Substitutions in a minibinder against an E2 ubiquitin-conjugating enzyme

The target, a eukaryotic E2 enzyme: MAASQASLLLQKQLKDLCKRPVDGFSAGLVDETNVFKWNVTIMGPPDTLYDGGFFNASMSFPSNYPQSPPTVKFTSEMWHPNVYEDGTVCISILHPPGEDPNGYEHASERWSPVHTVESIVLSIISMLSSPNDESPANVDAAKEWRETRDEFRRKVRRCVRRSQEML

The starting 85-residue binder: QKESRRFLNRLFYLQLFSGSNFSRILRIARRKRRRNGDDGEDEDEKKLERFRRRFKKIRASGSFTEEDEELIEEAREFFLRILRQ

Structure prediction before any mutation:
Amino acid sequence: MAASQASLLLQKQLKDLCKRPVDGFSAGLVDETNVFKWNVTIMGPPDTLYDGGFFNASMSFPSNYPQSPPTVKFTSEMWHPNVYEDGTVCISILHPPGEDPNGYEHASERWSPVHTVESIVLSIISMLSSPNDESPANVDAAKEWRETRDEFRRKVRRCVRRSQEML
Amino acid sequence: QKESRRFLNRLFYLQLFSGSNFSRILRIARRKRRRNGDDGEDEDEKKLERFRRRFKKIRASGSFTEEDEELIEEAREFFLRILRQ
């Protein structure tokens, strides 16, 4: 019985990250017998309010990866316009390709089979540096970021402190 | 459950003690030292650097022993103490 394409690709990515660690995050399996469920720890970028944070997120891969994207969910407390209150990350590369007659013409960078654990996490790190407040997943965070930046900062700095305590 | 925790710790600390990830760890340790005004700060950085050197050998070897697991747990406990200062 041959291993699935998804399993083989994910096993290779894990091996590669072990050999050549990537700047800005660490990645591993939640359970070594299940290559489809990962834990990543994302280090807050140094020129952002998230600096000093060690934010955990889970990545859950579908069996038809890479045809479909994983779901990525912060398990550390996170305050960010593009992260839902339950921790789910909302960025365009994690949205499945599909036809929506009413809105698909303005395709942002939606999911592509070329994306890997590394490329996805690097996109999330970019999200931390550059919030998109025009289509927020967390409306309150987006409003604070635009209008009451000091309140946004206080909530993010609390997240940073908690991420260190829970590590 | 215990072996899953070990596997997760193994990958995390091997990756954390590498490249510019390690530079971030050193910056955290230096900030904690300055806040505390402590004479013992160089010893923390020396110990972190010893872990880094040992982990580099583990990554290069391609194999993983029980002694390596013990080393990783030592590094974890030490790093958590630094964070909690």
């Amino acid at each position: 019985m041959a291993a699935s394409q998804a399993s083989l690709l994910l096993q290779k990515q894990l091996k590669d990250l072990c050999k050549r660690p990537v700047d800005g995050f660490s990645a591993g399996l939640v359970d070594e017998t299940n290559v489809f469920k990962w834990n990543v720890t994302i280090m807050g970028p140094p020129d952002t309010l998230y600096d000093g944070g060690f934010f955990n997120a889970s990545m859950s891969f579908p069996s038809n990866y890479p045809q479909s994207p994983p779901t990525v969910k912060f398990t550390s407390e996170m305050w960010h316009p593009n992260v839902y209150e339950d921790g789910t990350v909302c960025i365009s590369i994690l949205h499945p390709p599909g036809e929506d007659p009413n809105g698909y013409e303005h395709a942002s960078e939606r999911w592509s089979p070329v994306h890997t654990v590394e490329s996805i996490v690097l996109s999330i790190i970019s999200m931390l540096s550059s919030p998109n407040d025009e289509s927020p997943a967390n409306v309150d965070a987006a409003k604070e970021w635009r209008e009451t930046r000091d309140e946004f900062r206080r909530k993010v700095r609390r997240c940073v402190r908690r991420s260190q305590e829970m590590l | 459950q215990k072996e899953s925790r070990r596997f997760l710790n193994r990958l995390f600390y091997l990756q954390l003690f590498s490249g510019s990830n390690f530079s971030r760890i050193l910056r955290i340790a230096r900030r904690k030292r300055r806040r505390n005004g402590d004479d013992g700060e160089d010893e923390d950085e020396k110990k972190l650097e010893r872990f880094r050197r040992r982990f580099k050998k583990i990554r290069a070897s391609g194999s993983f022993t029980e002694e390596d697991e013990e080393l990783i747990e030592e590094a974890r406990e030490f790093f958590l103490r630094i964070l909690r200062q």

The site covered a target sheet (F25 to L29, N39, T41, M43, F54), neighboring loops bearing D23 and D51, and the C-terminal L167. The binder met it mainly with helices 1, 2 and 4. All structures and outcomes here are a model's predictions, unverified by experiment. Each step was compared with the current lead, initially the starting binder.

The first step was L83F, in helix 4, where leucine grazed target F54, Q164 and L167. The predicted effect was weaker binding. The model could not place this variant reliably, so crowding by the ring is only a guess.

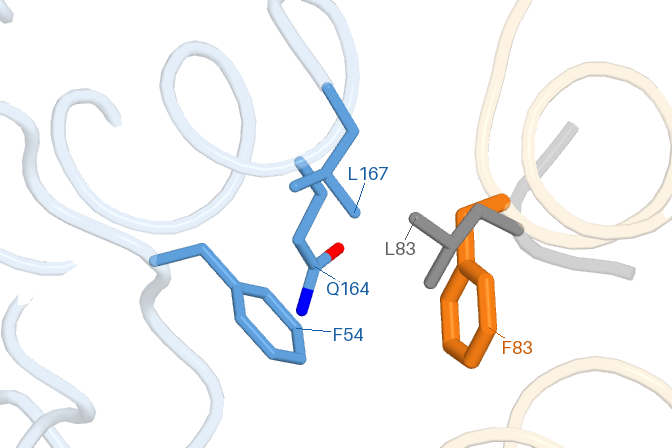
L83F near target F54, Q164 and L167, with the old side chain gray, the new one orange and target residues blue. Dashes in these pictures mark polar contacts in a single prediction; the discussion ignores those that don't recur across predictions.

R31K changed a helix 2 arginine that formed a salt bridge with target D51. The predicted outcome for binding was no real change. Lysine lost the bridge and sat near the like-charged target R157, suggesting that the bridge contributed little.

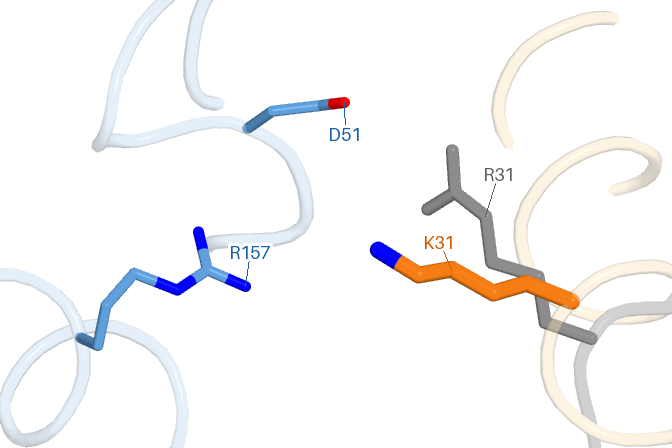
R31K with target D51 and R157.

S4K replaced a helix 1 serine that brushed target V30 and D31. Modelled binding was preserved. Lysine only skimmed target V30, as might be expected at the fringe of the site.

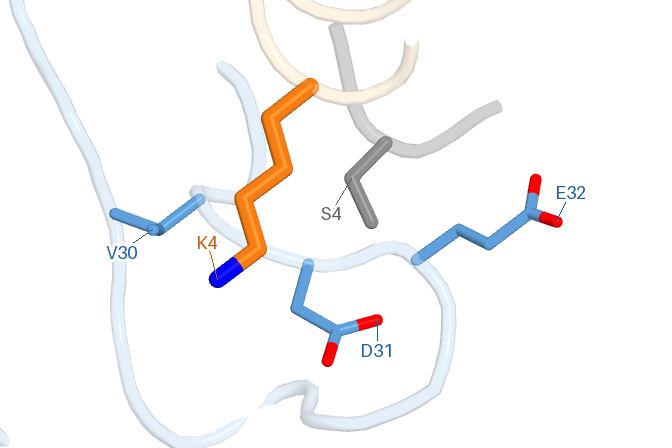
S4K with target V30, D31 and E32.

S20P altered the start of helix 2, where serine hydrogen-bonded to target D23 and lay against it. The predicted effect was much stronger binding, and this became the current lead. Proline nestled against target P21, V22 and D23, while binder N21 gained a hydrogen bond to the target F25 backbone and binder F12 reached target F54. Proline suits the first turn of a helix, and its rigidity probably helped seat this one against the loop.

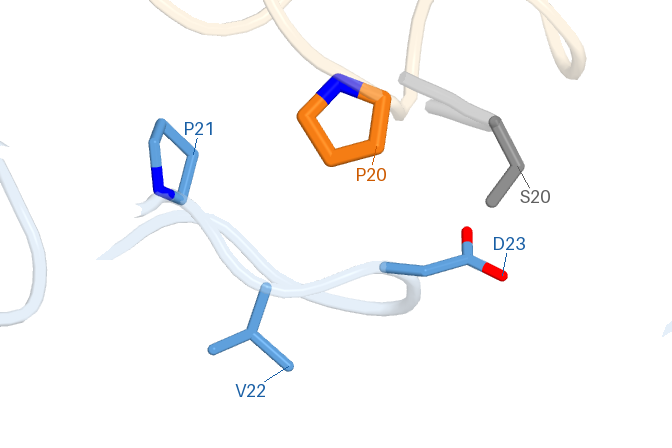
S20P with target P21, V22 and D23.

Next came L83W, with the leucine now resting on target Q164. The predicted outcome was a steep decline in binding. Tryptophan contacted target F54, Q164 and L167, but binder F12 lost target F54 and L167, and binder Q15 lost its hydrogen bond to target S26. Given the phenylalanine result too, a bulky ring here seemed to disturb the surrounding fit.

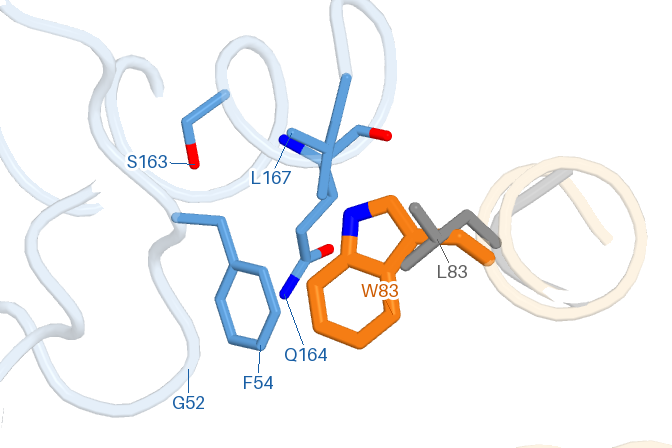
L83W near target F54, Q164 and L167, with the old binder laid onto the new pose.

R76K changed a helix 4 arginine that hydrogen-bonded to the backbone of target L167. Predicted binding was impaired. Lysine found no lasting partner, perhaps because it lacks arginine's reach and broad hydrogen-bonding tip.

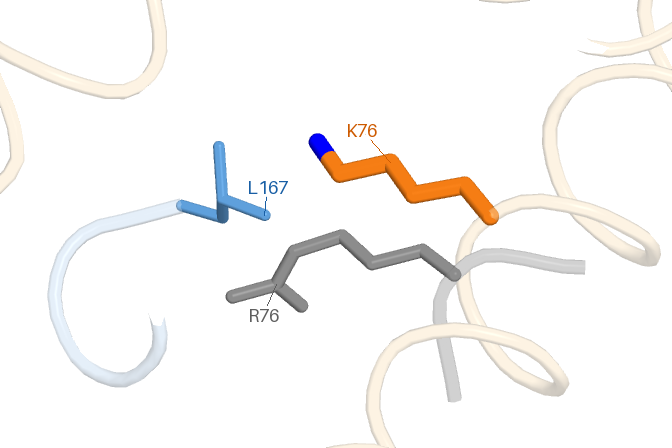
R76K with target L167.

R24Y replaced a helix 2 arginine that formed a salt bridge with target D23, leaned on target M43 and hydrogen-bonded to the target G44 backbone. The computed effect was stronger binding, and the current lead became S20P+R24Y. Tyrosine lay against target M43, G44, G52 and F54 and hydrogen-bonded to the backbones of G44, G52 and G53. Glycines leave backbone accessible, so a flat ring with a polar tip plausibly suited this patch well enough to outweigh the lost bridge.

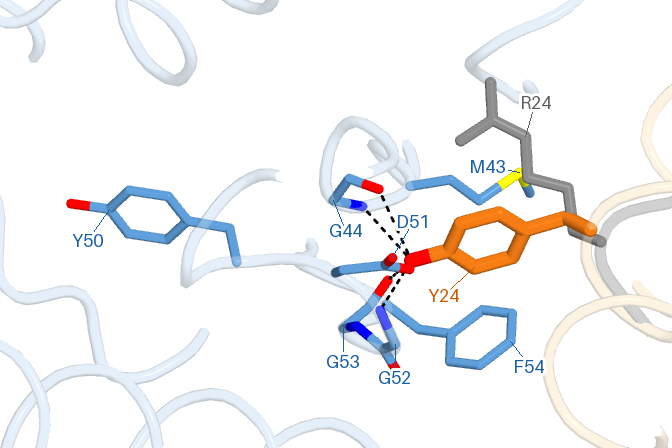
R24Y with target M43, G44, G52, G53 and F54.

L16D changed a helix 1 leucine in light contact with target M43 and F54. The computed outcome for binding was a decline. Aspartate touched target M43 and hydrogen-bonded to target S26, but binder Q15 lost its own bond to that serine. Competition for it, and the cost of putting a charge beside nonpolar residues, may both have mattered.

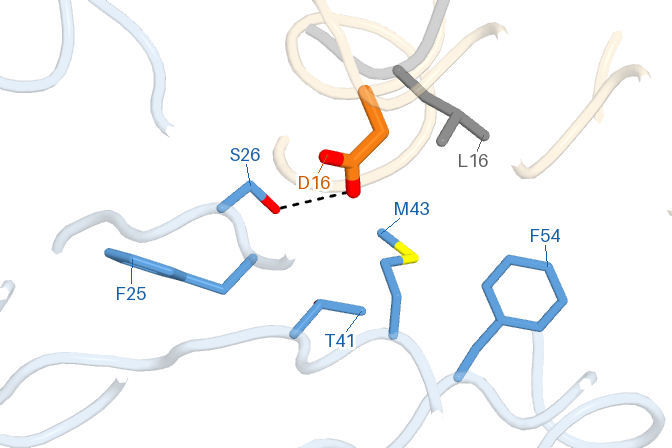
L16D with target S26, M43 and F54.

R31K was then tried on the current lead, where arginine still paired with target D51. Predicted binding was preserved. This time lysine kept the salt bridge, so the two positive side chains appeared interchangeable.

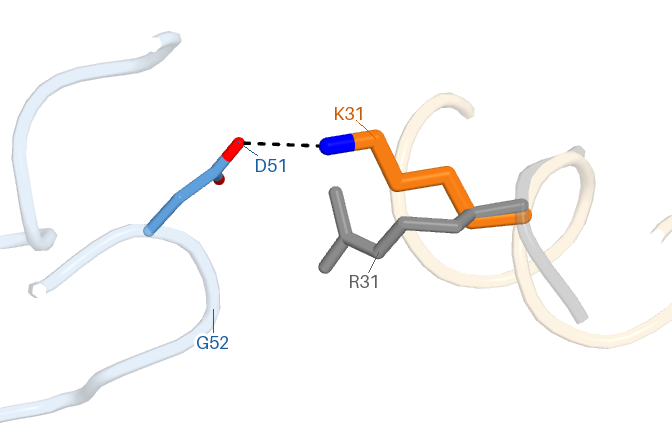
R31K with target D51 and G52.

P20V replaced the proline that sat against target P21 and D23. The expected effect was weaker binding. Valine touched target D23 and hydrogen-bonded to it through its own backbone, but lost target P21, and binder Y24 no longer lay against target G44. Since serine also trailed proline, the ring's shape and stiffness seemed more valuable than a hydrogen bond here.

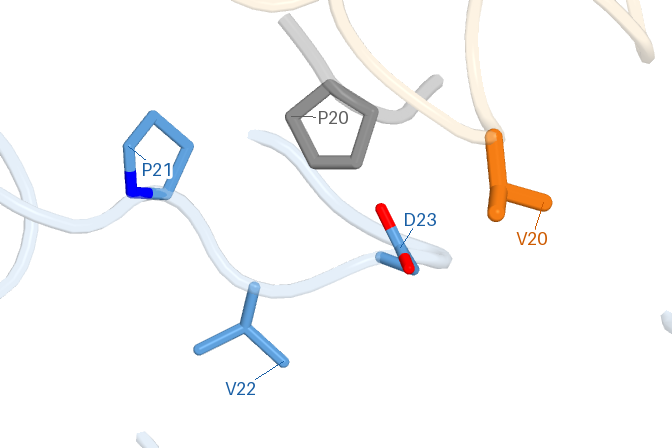
P20V with target P21, V22 and D23.

L80M changed a helix 4 leucine resting on target L167. The modelled outcome for binding was essentially no change. Methionine kept that contact, presumably because it offers a similar nonpolar surface.

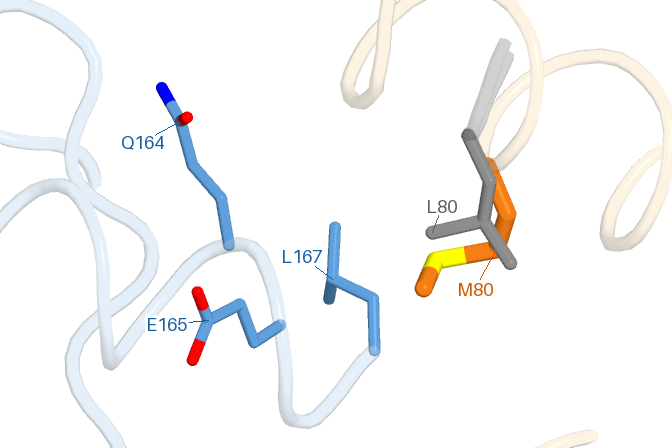
L80M with target Q164, E165 and L167.

S23Y altered a helix 2 serine with no persistent target contact. Predicted binding was severely impaired. Tyrosine found no partner either, while binder Y24 lost its packing against target G44 and binder R27 lost a salt bridge to target D47. The added bulk may have unsettled the helix, though the contacts hardly explain so large a drop.

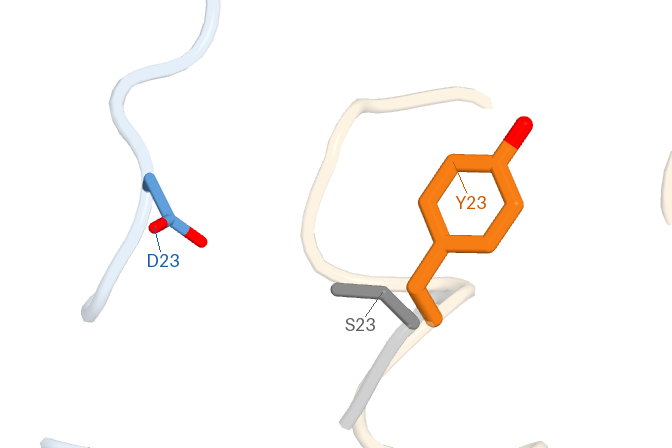
S23Y with target D23.

Y24W replaced the tyrosine that lay over target M43 and F54 and bonded to the nearby glycine backbones. The modelled effect was much weaker binding. No dependable arrangement of the complex emerged, so the reason is uncertain, but tryptophan is wider and lacks tyrosine's hydroxyl.

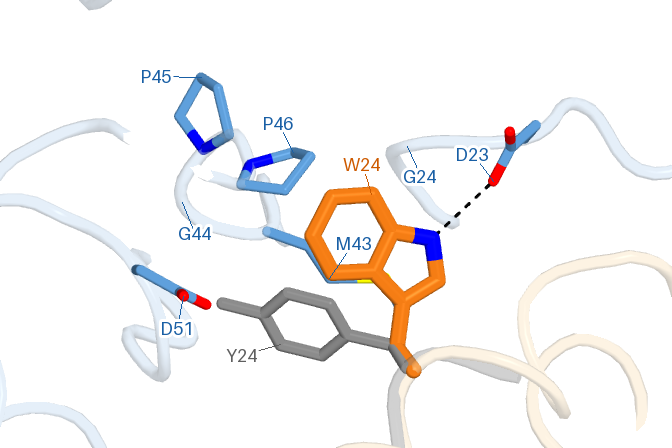
Y24W with target M43, G44, P46 and D51.

Y13N changed a helix 1 tyrosine that only grazed target L167. The predicted outcome was a large decline in binding. Asparagine made no stable contact and the binder shifted, with its F12 leaving target L167 and its P20 leaving target P21. The tyrosine may have supported the binder's own fold, and asparagine is also a poor helix former.

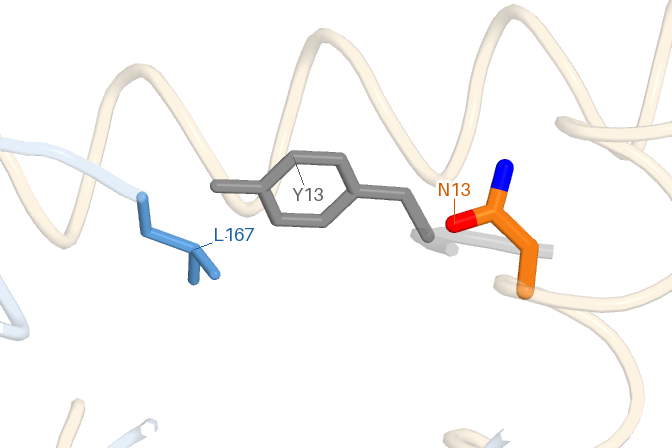
Y13N with target L167.

L11Q replaced a helix 1 leucine that had touched target C18 and G28 at the start but had no steady partner in the current lead. Computed binding was improved, and the substitution was kept. Glutamine lay against target G28 and hydrogen-bonded to the target L29 backbone, while binder F7 gained contact with target L29 and D31. The amide probably satisfied exposed strand backbone, which leucine's side chain cannot do.

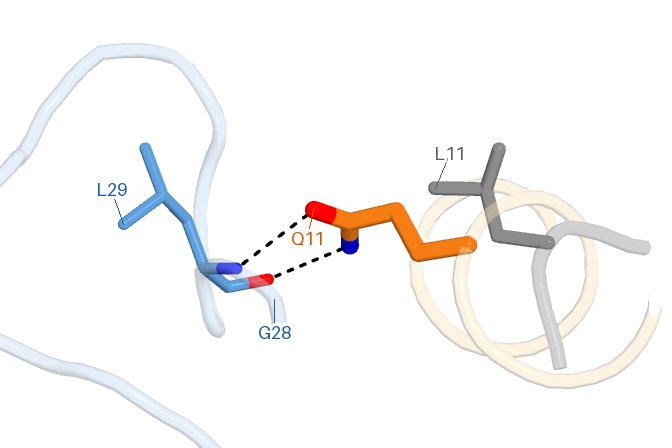
L11Q with target G28 and L29.

N21G changed a helix 2 asparagine that hydrogen-bonded to the backbones of target V22, G24 and F25 and touched target M43. The predicted effect was weaker binding. Glycine merely brushed target D23 and M43. Losing the amide's bonds was the probable cause, perhaps along with a floppier helix.

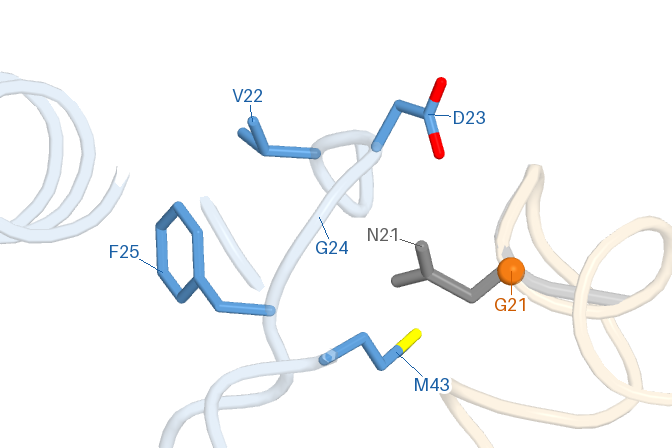
N21G with target V22, D23, G24, F25 and M43.

The best design overall was S20P+R24Y+L11Q, predicted to bind far better than the starting binder, with a confidently modelled interface.

Its sequence: QKESRRFLNRQFYLQLFSGPNFSYILRIARRKRRRNGDDGEDEDEKKLERFRRRFKKIRASGSFTEEDEELIEEAREFFLRILRQ

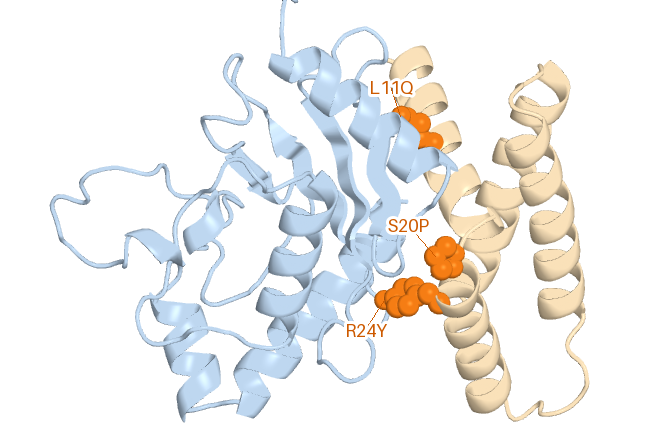
The whole final complex, with the target pale blue, the binder pale orange and the side chains changed by S20P+R24Y+L11Q as orange spheres.

For this target, the predictions favored side chains that hydrogen-bond to exposed backbone: binder Q11 at the strand, N21 at the V22 to F25 stretch, Y24 at the glycine-rich loops and R76 at the C-terminus. They also favored a rigid proline at binder position 20. Binder F12, I25, I28, F79 and L80 supplied nonpolar cover around target F54 and L167, and binder Q15 bonded to target S26 and A27, although of these only L80 was varied.

On the binder, the predictions tolerated lysine at 4 and 31 and methionine at 80. They argued against large aromatics at 83, tryptophan at 24, aspartate at 16, glycine at 21, valine at 20 and lysine at 76. They also favored leaving binder Y13 and S23 alone, since substitutions there were very costly even though neither had much contact with the target.